Fifteen rounds on a nanobody against a PIN-family toxin

The target is a putative bacterial toxin from the PIN family, the toxin half of a toxin-antitoxin pair. PIN-domain toxins are typically enzymes that cut RNA. The binder is a nanobody, a single antibody domain of 116 residues that reaches its target mainly through three loops, CDR1, CDR2 and CDR3. Both chains are numbered sequentially from their first residue, so antibody numbering schemes don't apply.

Target sequence: MRVMLDTNVLISMALFPNPQVLRIMEVVTWKYDLVISTYVIDEFREVVARKFPGYLSSVDRFLARLDYESAVMPLHIPENLYQIRDPNDYPILYAATHSNVDIFVTGDKDFADVRLTYPEILTPAEFLERYADGKSIVE

Starting design: EVQLVESGGGLVQAGGSLRLFCAASGFTFSDYTFAWLRQAPGKRREWVALISIFDITYYADSVKDRFTISRDNAKNTVSLQMNSLKPEDTAIYFCARIDLDGSLLWGQGTQVTVSS

Predicted complex (target, then binder):
Amino acid sequence: MRVMLDTNVLISMALFPNPQVLRIMEVVTWKYDLVISTYVIDEFREVVARKFPGYLSSVDRFLARLDYESAVMPLHIPENLYQIRDPNDYPILYAATHSNVDIFVTGDKDFADVRLTYPEILTPAEFLERYADGKSIVE
Amino acid sequence: EVQLVESGGGLVQAGGSLRLFCAASGFTFSDYTFAWLRQAPGKRREWVALISIFDITYYADSVKDRFTISRDNAKNTVSLQMNSLKPEDTAIYFCARIDLDGSLLWGQGTQVTVSS
């Protein structure tokens, strides 16, 4: 099963870790296949370059060590495939629907109103409730 | 080869302070997030504080404003400054390295006992 994370989940994992995000990474890494779009990677790097100058080499090492499949996005995306309130979320939704992923994990409330049968759009809490077994592979 | 060694635990009166240290060896220290966790007798292990590779910190509500996690990349150490200690803080305290897959590497722990 292939799981895609949005940019904010990836940022939390790298910069602002907490027990929930650490649990997500454990479940995804040990049981499933992590997929990250090139759009999300580019946005992550842009955020770090802007807000944490001097840490880009740390980001590069983090991404190089993370076991994921990169989903390559086209430079030009068809317009008007989805109705979404925040236009900055449109490329993220396009990536989630065109990367052959089963689950898209996001905490962004703008995605809560998107009616899709595939992929499943879940919050971090919903993902853990449905797909985390009660037993961690971590000790 | 890979090791985390905690120190600084002991017996302290309520309202007192302690500073815990965690010495790391056998890996590139600056590449990892670290945590302090604790386990009281008869209770499950709970996390206390985290510090990211960017020095950004997170604290459990029960210790916020009393405890401070810090790291020293030059000395390969993680510290936990514990102020205003309470009997409820009595536990074995563990230093942990957090891997990218969410797994933890633990030290052996250091006992902290807070008497009333």

Everything below, structures and outcomes alike, comes from computer prediction, and none of it has been tested in the lab.

In the starting model, the nanobody sits on a largely greasy surface built from several target helices and the loop at target Phe16 to Asn18. CDR2 does much of the work. Binder Phe54 reaches target Leu15, Val48, Phe52 and Tyr55, binder Ile56 sits against Leu15, Phe16 and Phe52, and binder Tyr58 lies along Asn18 and Pro19. Binder Ser52 hydrogen-bonds to the backbone of target Leu15. From CDR1, binder Asp31 forms a salt bridge with target Arg61. From CDR3, binder Leu100 covers Phe62, Arg65 and Leu66, while Ile98 meets Leu22 and Asp101 meets Thr29. Each round below changes one or more binder residues and compares the result with the baseline, meaning the best design so far.

The first round changes CDR3 with G102W, and the predicted affinity comes back flat, so the baseline stays as it is. Gly102 has only marginal contact with target Leu22 and Glu26. Trp102 spreads over Met13, Leu22, Met25, Glu26, Thr29 and Leu66. Elsewhere, though, binder Ser52 loses its hydrogen bond to Leu15, Leu100 loses Leu66 and Asp101 loses Thr29. The likely reading is that the new aromatic contact is paid for by losses around it.

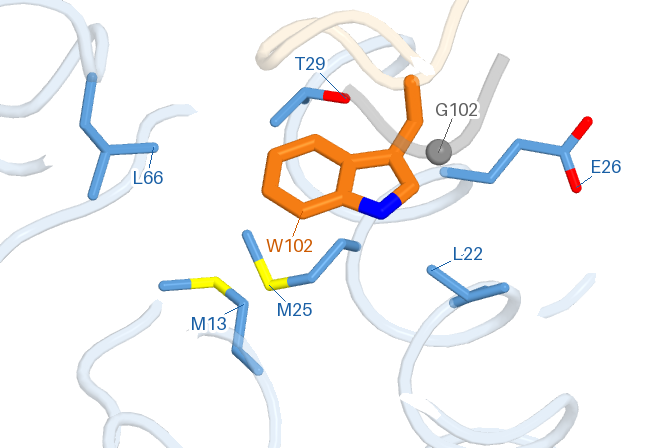
G102W in close-up, with the old side chain in gray, the new one in orange and target residues Met13, Leu22, Met25, Glu26, Thr29 and Leu66 in blue. Each close-up shows one of several predicted models, with close polar atoms joined by dashes; the description keeps to bonds found in a majority of the models.

The next round combines S52K in CDR2 with L100F and L104E in CDR3. Against this target, the trio makes for a far worse binder by prediction, and the baseline stands. In the baseline, Ser52 bonds to the Leu15 backbone and touches Pro17, Leu100 covers Phe62, Arg65 and Leu66, and Leu104 sits at the edge of target Val138. The model can't place the triple variant reliably, so there are no new contacts to read. Two of the changes bring charge to spots that held a small polar and a greasy side chain, which may be part of the trouble, but the three can't be separated.

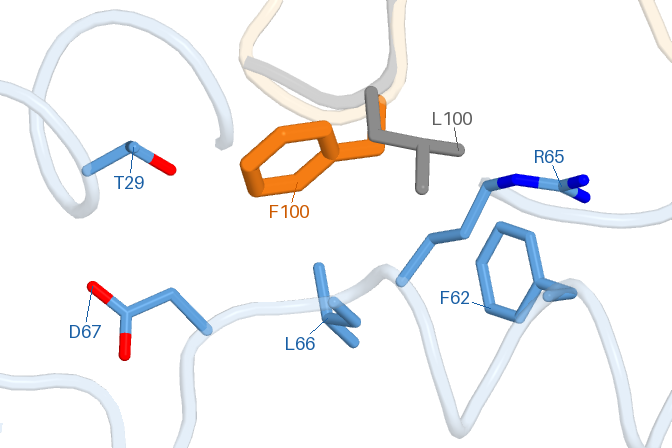
L100F, laid onto the earlier design's pose, near target residues Thr29, Phe62, Arg65, Leu66 and Asp67.

Consider T33H in CDR1 together with F54I in CDR2, a pair that is predicted to improve binding and becomes the new baseline. Thr33 only grazes target Pro17, whereas His33 rests on Pro17 and hydrogen-bonds to the backbone of target Met13 and Ala14. Ile54 keeps Leu15, Phe52 and Tyr55, gives up Val48 and gains Phe16. Ile is smaller than Phe but still greasy, so it plausibly suits this pocket. The two changes arrive together, so neither can claim the gain.

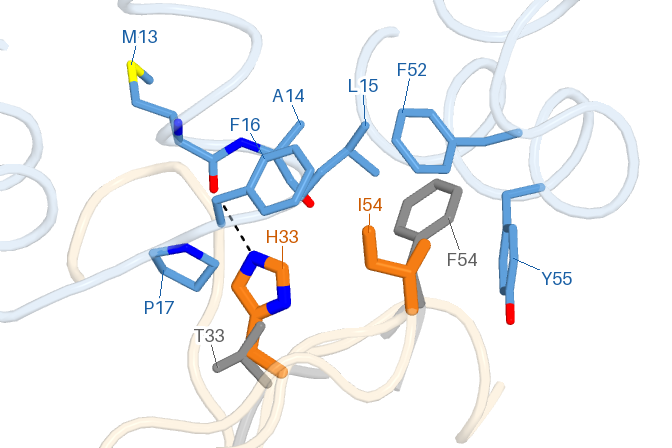
T33H and F54I, with target residues Met13, Ala14, Leu15, Phe16, Pro17, Phe52 and Tyr55.

With I54P, the baseline is expected to remain the better binder of the target, so Ile54 is kept. This change stands alone, which makes it easy to read. Ile54 touches Leu15, Phe16, Phe52 and Tyr55 on the target, while Pro54 holds only Leu15 and Tyr55. The lost greasy contact with the two phenylalanines probably accounts for the drop.

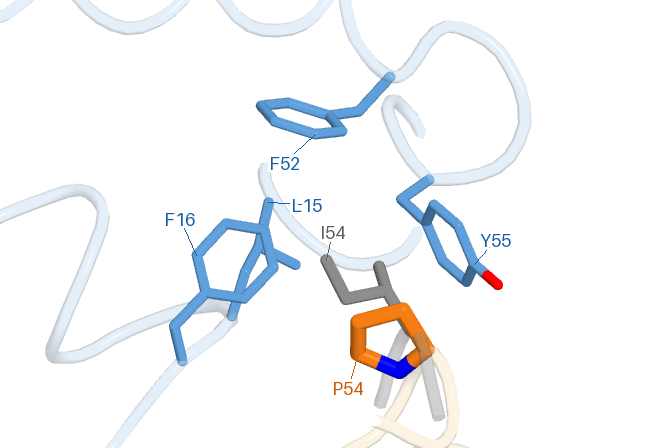
I54P, with target residues Leu15, Phe16, Phe52 and Tyr55.

Y58W, at the far end of CDR2, gets a favorable flag for predicted affinity and is carried forward. In the current baseline Tyr58 lies against target Pro19. Trp58 covers both Asn18 and Pro19, and nearby binder Leu50 now meets Pro19 too. Binder Arg44 also no longer sits close to target Lys135, a pairing of like charges. A larger aromatic face against a proline is a reasonable explanation for the gain, though the eased repulsion may help as well.

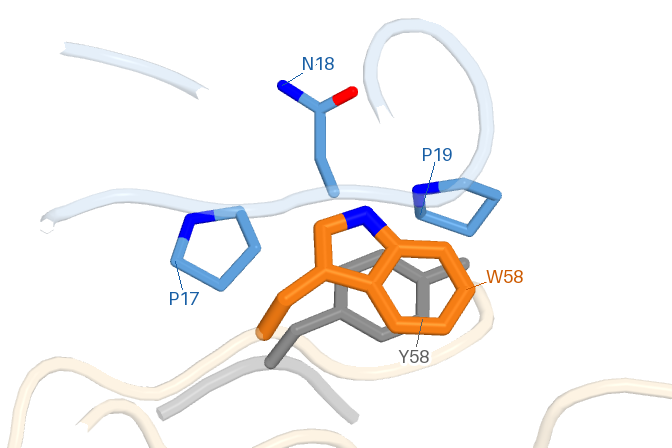
Y58W, with target residues Pro17, Asn18 and Pro19.

Against the target, I56S makes for a better binder by prediction, and it joins the baseline. Ile56 touches target Phe16, and so does the smaller, polar Ser56. Around it, binder Asp31 settles against Arg61 and Leu50 against Leu22, while the backbone bond between binder Arg45 and target Glu139 disappears. The direct contacts hardly differ, so they don't explain the gain. At most, they suggest that this position doesn't need a greasy side chain.

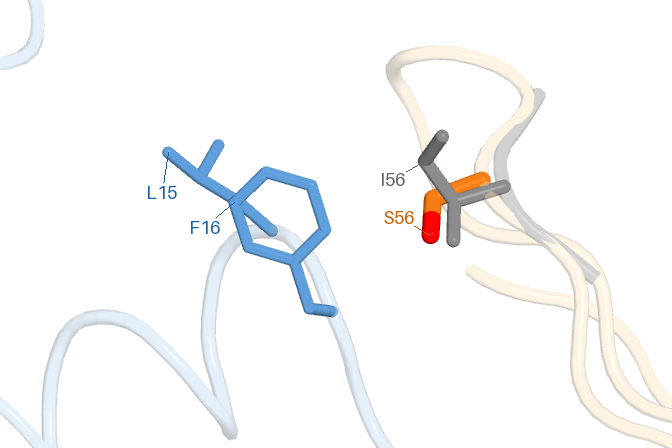
I56S, with target residues Leu15 and Phe16.

Consider L100V in CDR3, which is predicted to leave binding alone; the baseline keeps Leu100. Leu100 now reaches Met13, Ala14, Phe62 and Leu66 on the target. The shorter Val100 drops Met13 and Ala14 but picks up Arg65, and holds on to Phe62 and Leu66. Both side chains are greasy and both cover the core of this patch, which may be why the swap costs nothing.

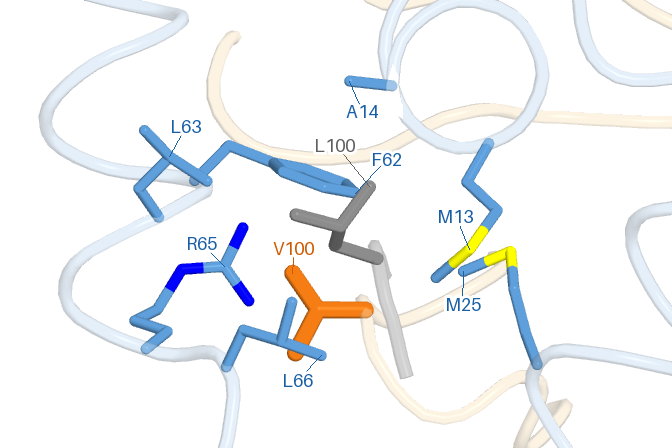
L100V, with target residues Met13, Ala14, Met25, Phe62, Leu63, Arg65 and Leu66.

If H33V, S52A and S56D go ahead together, the baseline is expected to be the better binder, so all three are set aside. His33 gives up its hydrogen bonds to the backbone of target Met13 and Ala14, and Val33 touches only Pro17. Ala52 keeps Pro17 but can't make the side-chain hydrogen bond that Ser52 makes to Leu15. Asp56 still meets Phe16, now with a negative charge. The set strips away polar contacts and adds a charge, but nothing here shows which change does the harm.

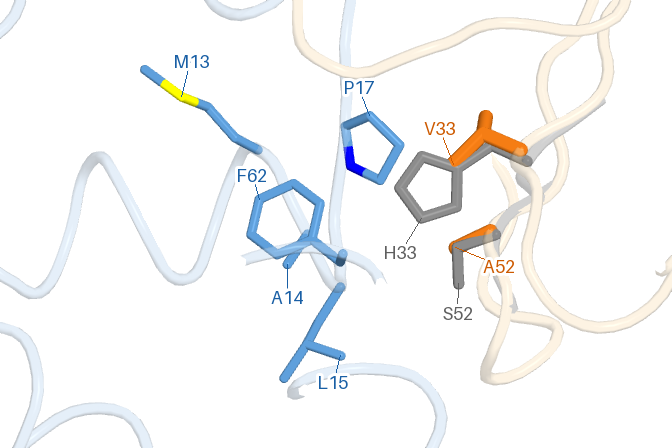
H33V and S52A, with target residues Met13, Ala14, Leu15, Pro17 and Phe62.

I54F and S56F together draw an unfavorable flag for predicted affinity, and the baseline is unchanged. Phe54 keeps Leu15 and Tyr55 and adds Ala14 and Ser58, but loses Phe16 and Phe52. Phe56 takes up those two phenylalanines along with Leu15. His33 also loses its bond to the Ala14 backbone. On paper there is plenty of greasy contact, so the contacts alone don't explain the decline. They do show that more aromatic surface isn't automatically better.

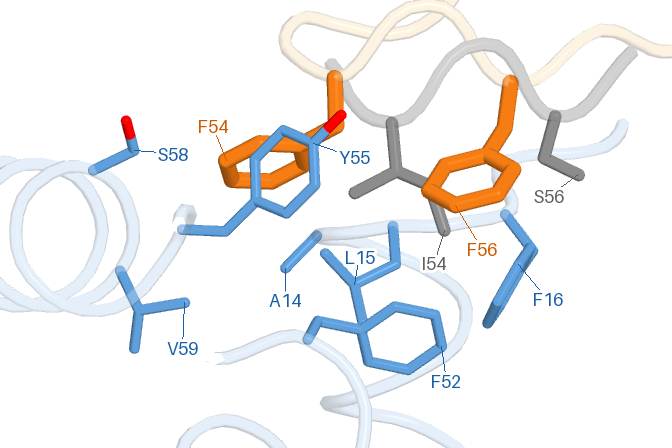
I54F and S56F, with target residues Ala14, Leu15, Phe16, Phe52, Tyr55, Ser58 and Val59.

Against the target, D55G makes for an unchanged binder by prediction, and Asp55 stays. Neither Asp55 nor Gly55 has a steady contact with the target. The neighbouring Ser56 gains a hydrogen bond to the Leu15 backbone, with no visible benefit. A residue that touches nothing has little to lose, which fits the result.

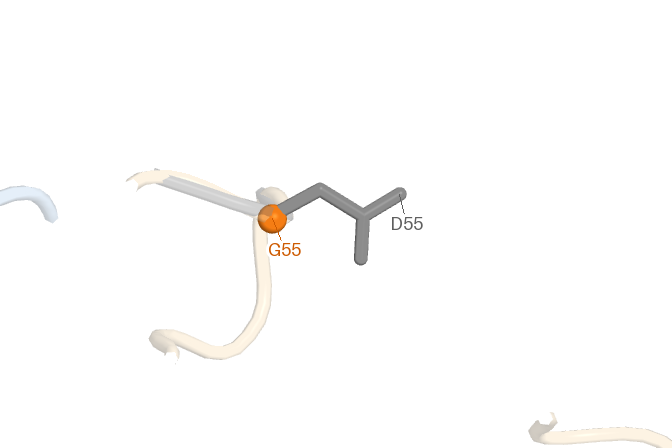
D55G, where no target residue is close enough to be drawn.

Consider D31N, H33E and L100M, a trio that is predicted to worsen binding and isn't kept. In the baseline, Asp31 forms a salt bridge with target Arg61 and a hydrogen bond with Ser58. Asn31 still hydrogen-bonds to Arg61, but it has no charge to offer. Glu33 loses the backbone bonds that His33 makes, and Met100 touches Phe62 and Arg65 but not Met13, Ala14 or Leu66. Losing the negative charge opposite an arginine is a likely contributor, though the other two changes could matter just as much.

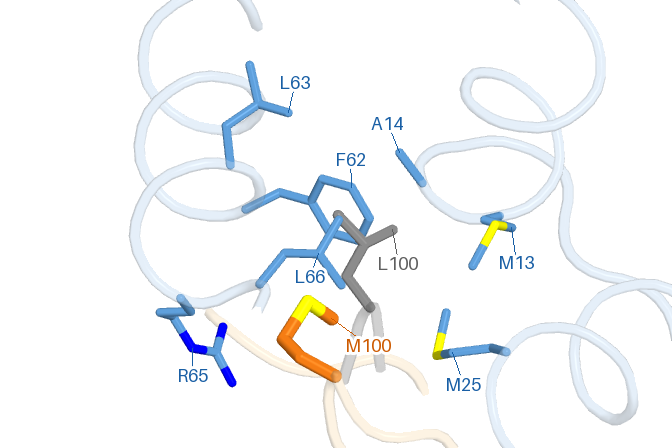
L100M, with target residues Met13, Ala14, Met25, Phe62, Leu63, Arg65 and Leu66.

If D99E, L100V and L104T go ahead, the baseline is expected to be outperformed, and the trio becomes the new baseline. On contacts at the changed positions, this is a surprise. Asp99 has a salt bridge with target Arg65, and Glu99 gives it up for a marginal touch on Met13. Thr104 has less hold on Ile137 than Leu104 does. Val100 makes the same exchange as before, and on its own it made no difference. Nearby, however, binder Asp101 gains a hydrogen bond to target Trp30 and a backbone bond with Glu26, and Arg45 regains its backbone bond with Glu139. Those new polar contacts may underlie the gain, which needs D99E, L104T or the combination.

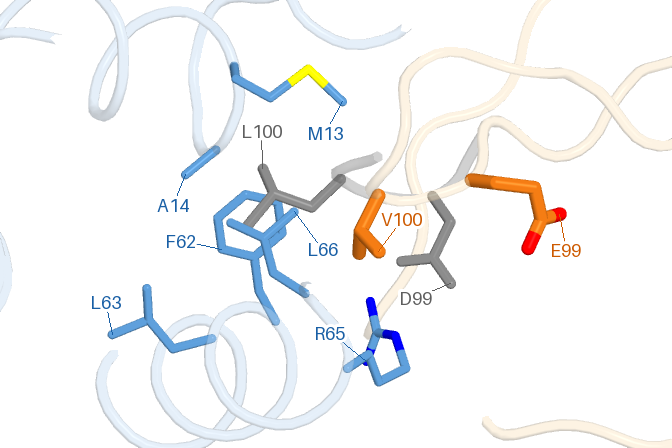
D99E and L100V, with target residues Met13, Ala14, Phe62, Leu63, Arg65 and Leu66.

D31S, L50H and I54Y come back with a steeply negative flag for predicted affinity, and the baseline holds. Ser31 is left with marginal contact to Arg61 and Arg65, and the salt bridge is gone. His50 trades Pro17 for Pro19 while keeping Asn18 and Leu22, but it is more polar than Leu. Tyr54 touches the same four target residues as Ile54, so its contacts point to no fault. The lost salt bridge is the clearest deficit, although the trio can't be untangled.

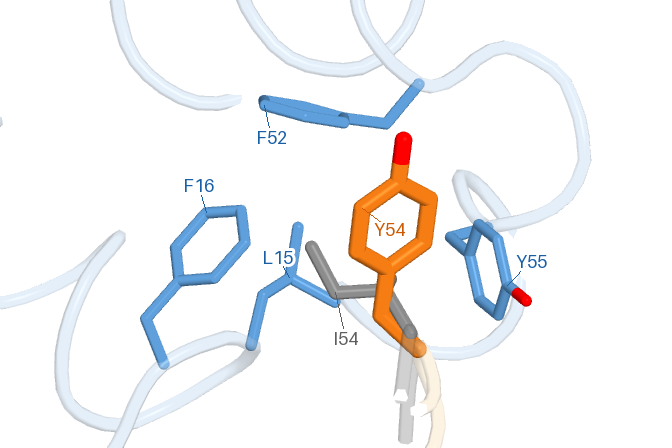
I54Y, with target residues Leu15, Phe16, Phe52 and Tyr55.

Against the target, H33S makes for a binder predicted to be no better and no worse, so His33 stays. Ser33 loses both hydrogen bonds to the Met13 and Ala14 backbone and has only light contact with Ala14 and Pro17. Binder Ser52 gains contact with Leu15, while Arg44 loses Glu139. The histidine's bonds look good in the model, but the prediction evidently doesn't depend on them.

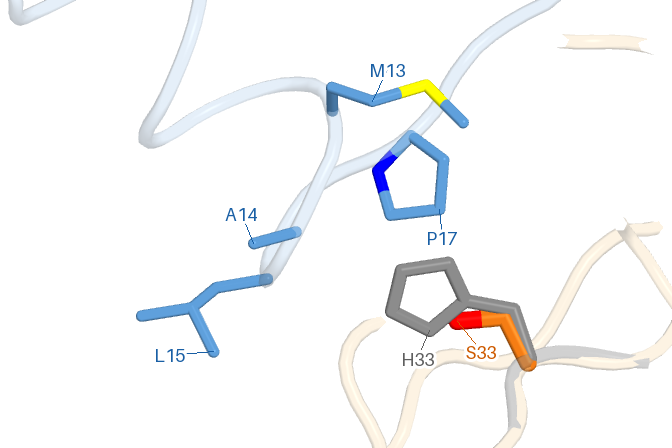
H33S, with target residues Met13, Ala14, Leu15 and Pro17.

With S56N, the baseline is expected to be matched but not beaten, and Ser56 is retained. Asn56 meets target Phe16 just as Ser56 does. Both side chains are polar and uncharged, so a similar result is reasonable.

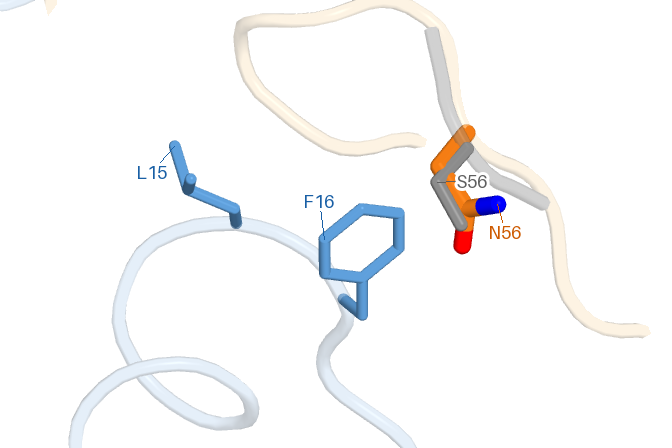
S56N, with target residues Leu15 and Phe16.

The best design is therefore the one set by D99E, L100V and L104T, built on T33H, F54I, Y58W and I56S. It is predicted to be far better than the starting design, and its modelled interface is a confident one.

Final design: EVQLVESGGGLVQAGGSLRLFCAASGFTFSDYHFAWLRQAPGKRREWVALISIIDSTWYADSVKDRFTISRDNAKNTVSLQMNSLKPEDTAIYFCARIEVDGSTLWGQGTQVTVSS

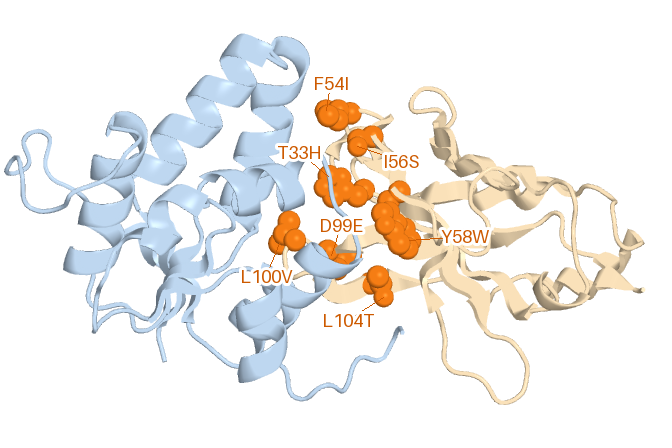
The whole final complex, with the target in pale blue, the binder in pale orange and the side chains that differ from the start as orange spheres.

What does this target want from a binder? The predictions favor a greasy, well-fitted CDR2 framed by a few polar contacts. At position 54, Ile is the preferred choice, facing target Leu15, Phe16, Phe52 and Tyr55. Pro is worse there on its own, and Phe and Tyr appear only in losing combinations once Ile is in place. At 58, a broad Trp against Asn18 and Pro19 beats Tyr. At 56, a small, uncharged polar residue is enough: Ser beats Ile, and Asn equals Ser. Asp and Phe at 56 both occur in groups that do worse.

At 31, the predictions favor keeping Asp, whose negative charge pairs with target Arg61. Both replacements, Asn and Ser, belong to losing trios, so the case is suggestive rather than proven. Ser52 and Leu50 are also best left alone on present evidence, since every change tried there came in a losing group. Position 33 is more forgiving: His is in the best design, but Ser does as well.

In CDR3, position 100 calls for a medium-sized greasy side chain over target Phe62 and Leu66, and Leu and Val are interchangeable when swapped alone. Asp101 is worth preserving for its bonds to Glu26, Thr29 and Trp30. Glu99 and Thr104 belong to a winning trio, but their separate value is unknown.

The things to avoid are proline at 54, loss of the charge at 31, and new charges at 52 or 104, the last two with the caution due to changes tested only in groups. Extra bulk deserves suspicion too: Trp102 adds many contacts and no predicted gain. For this target, the predictions reward side chains that suit their neighbours more than they reward a longer list of contacts.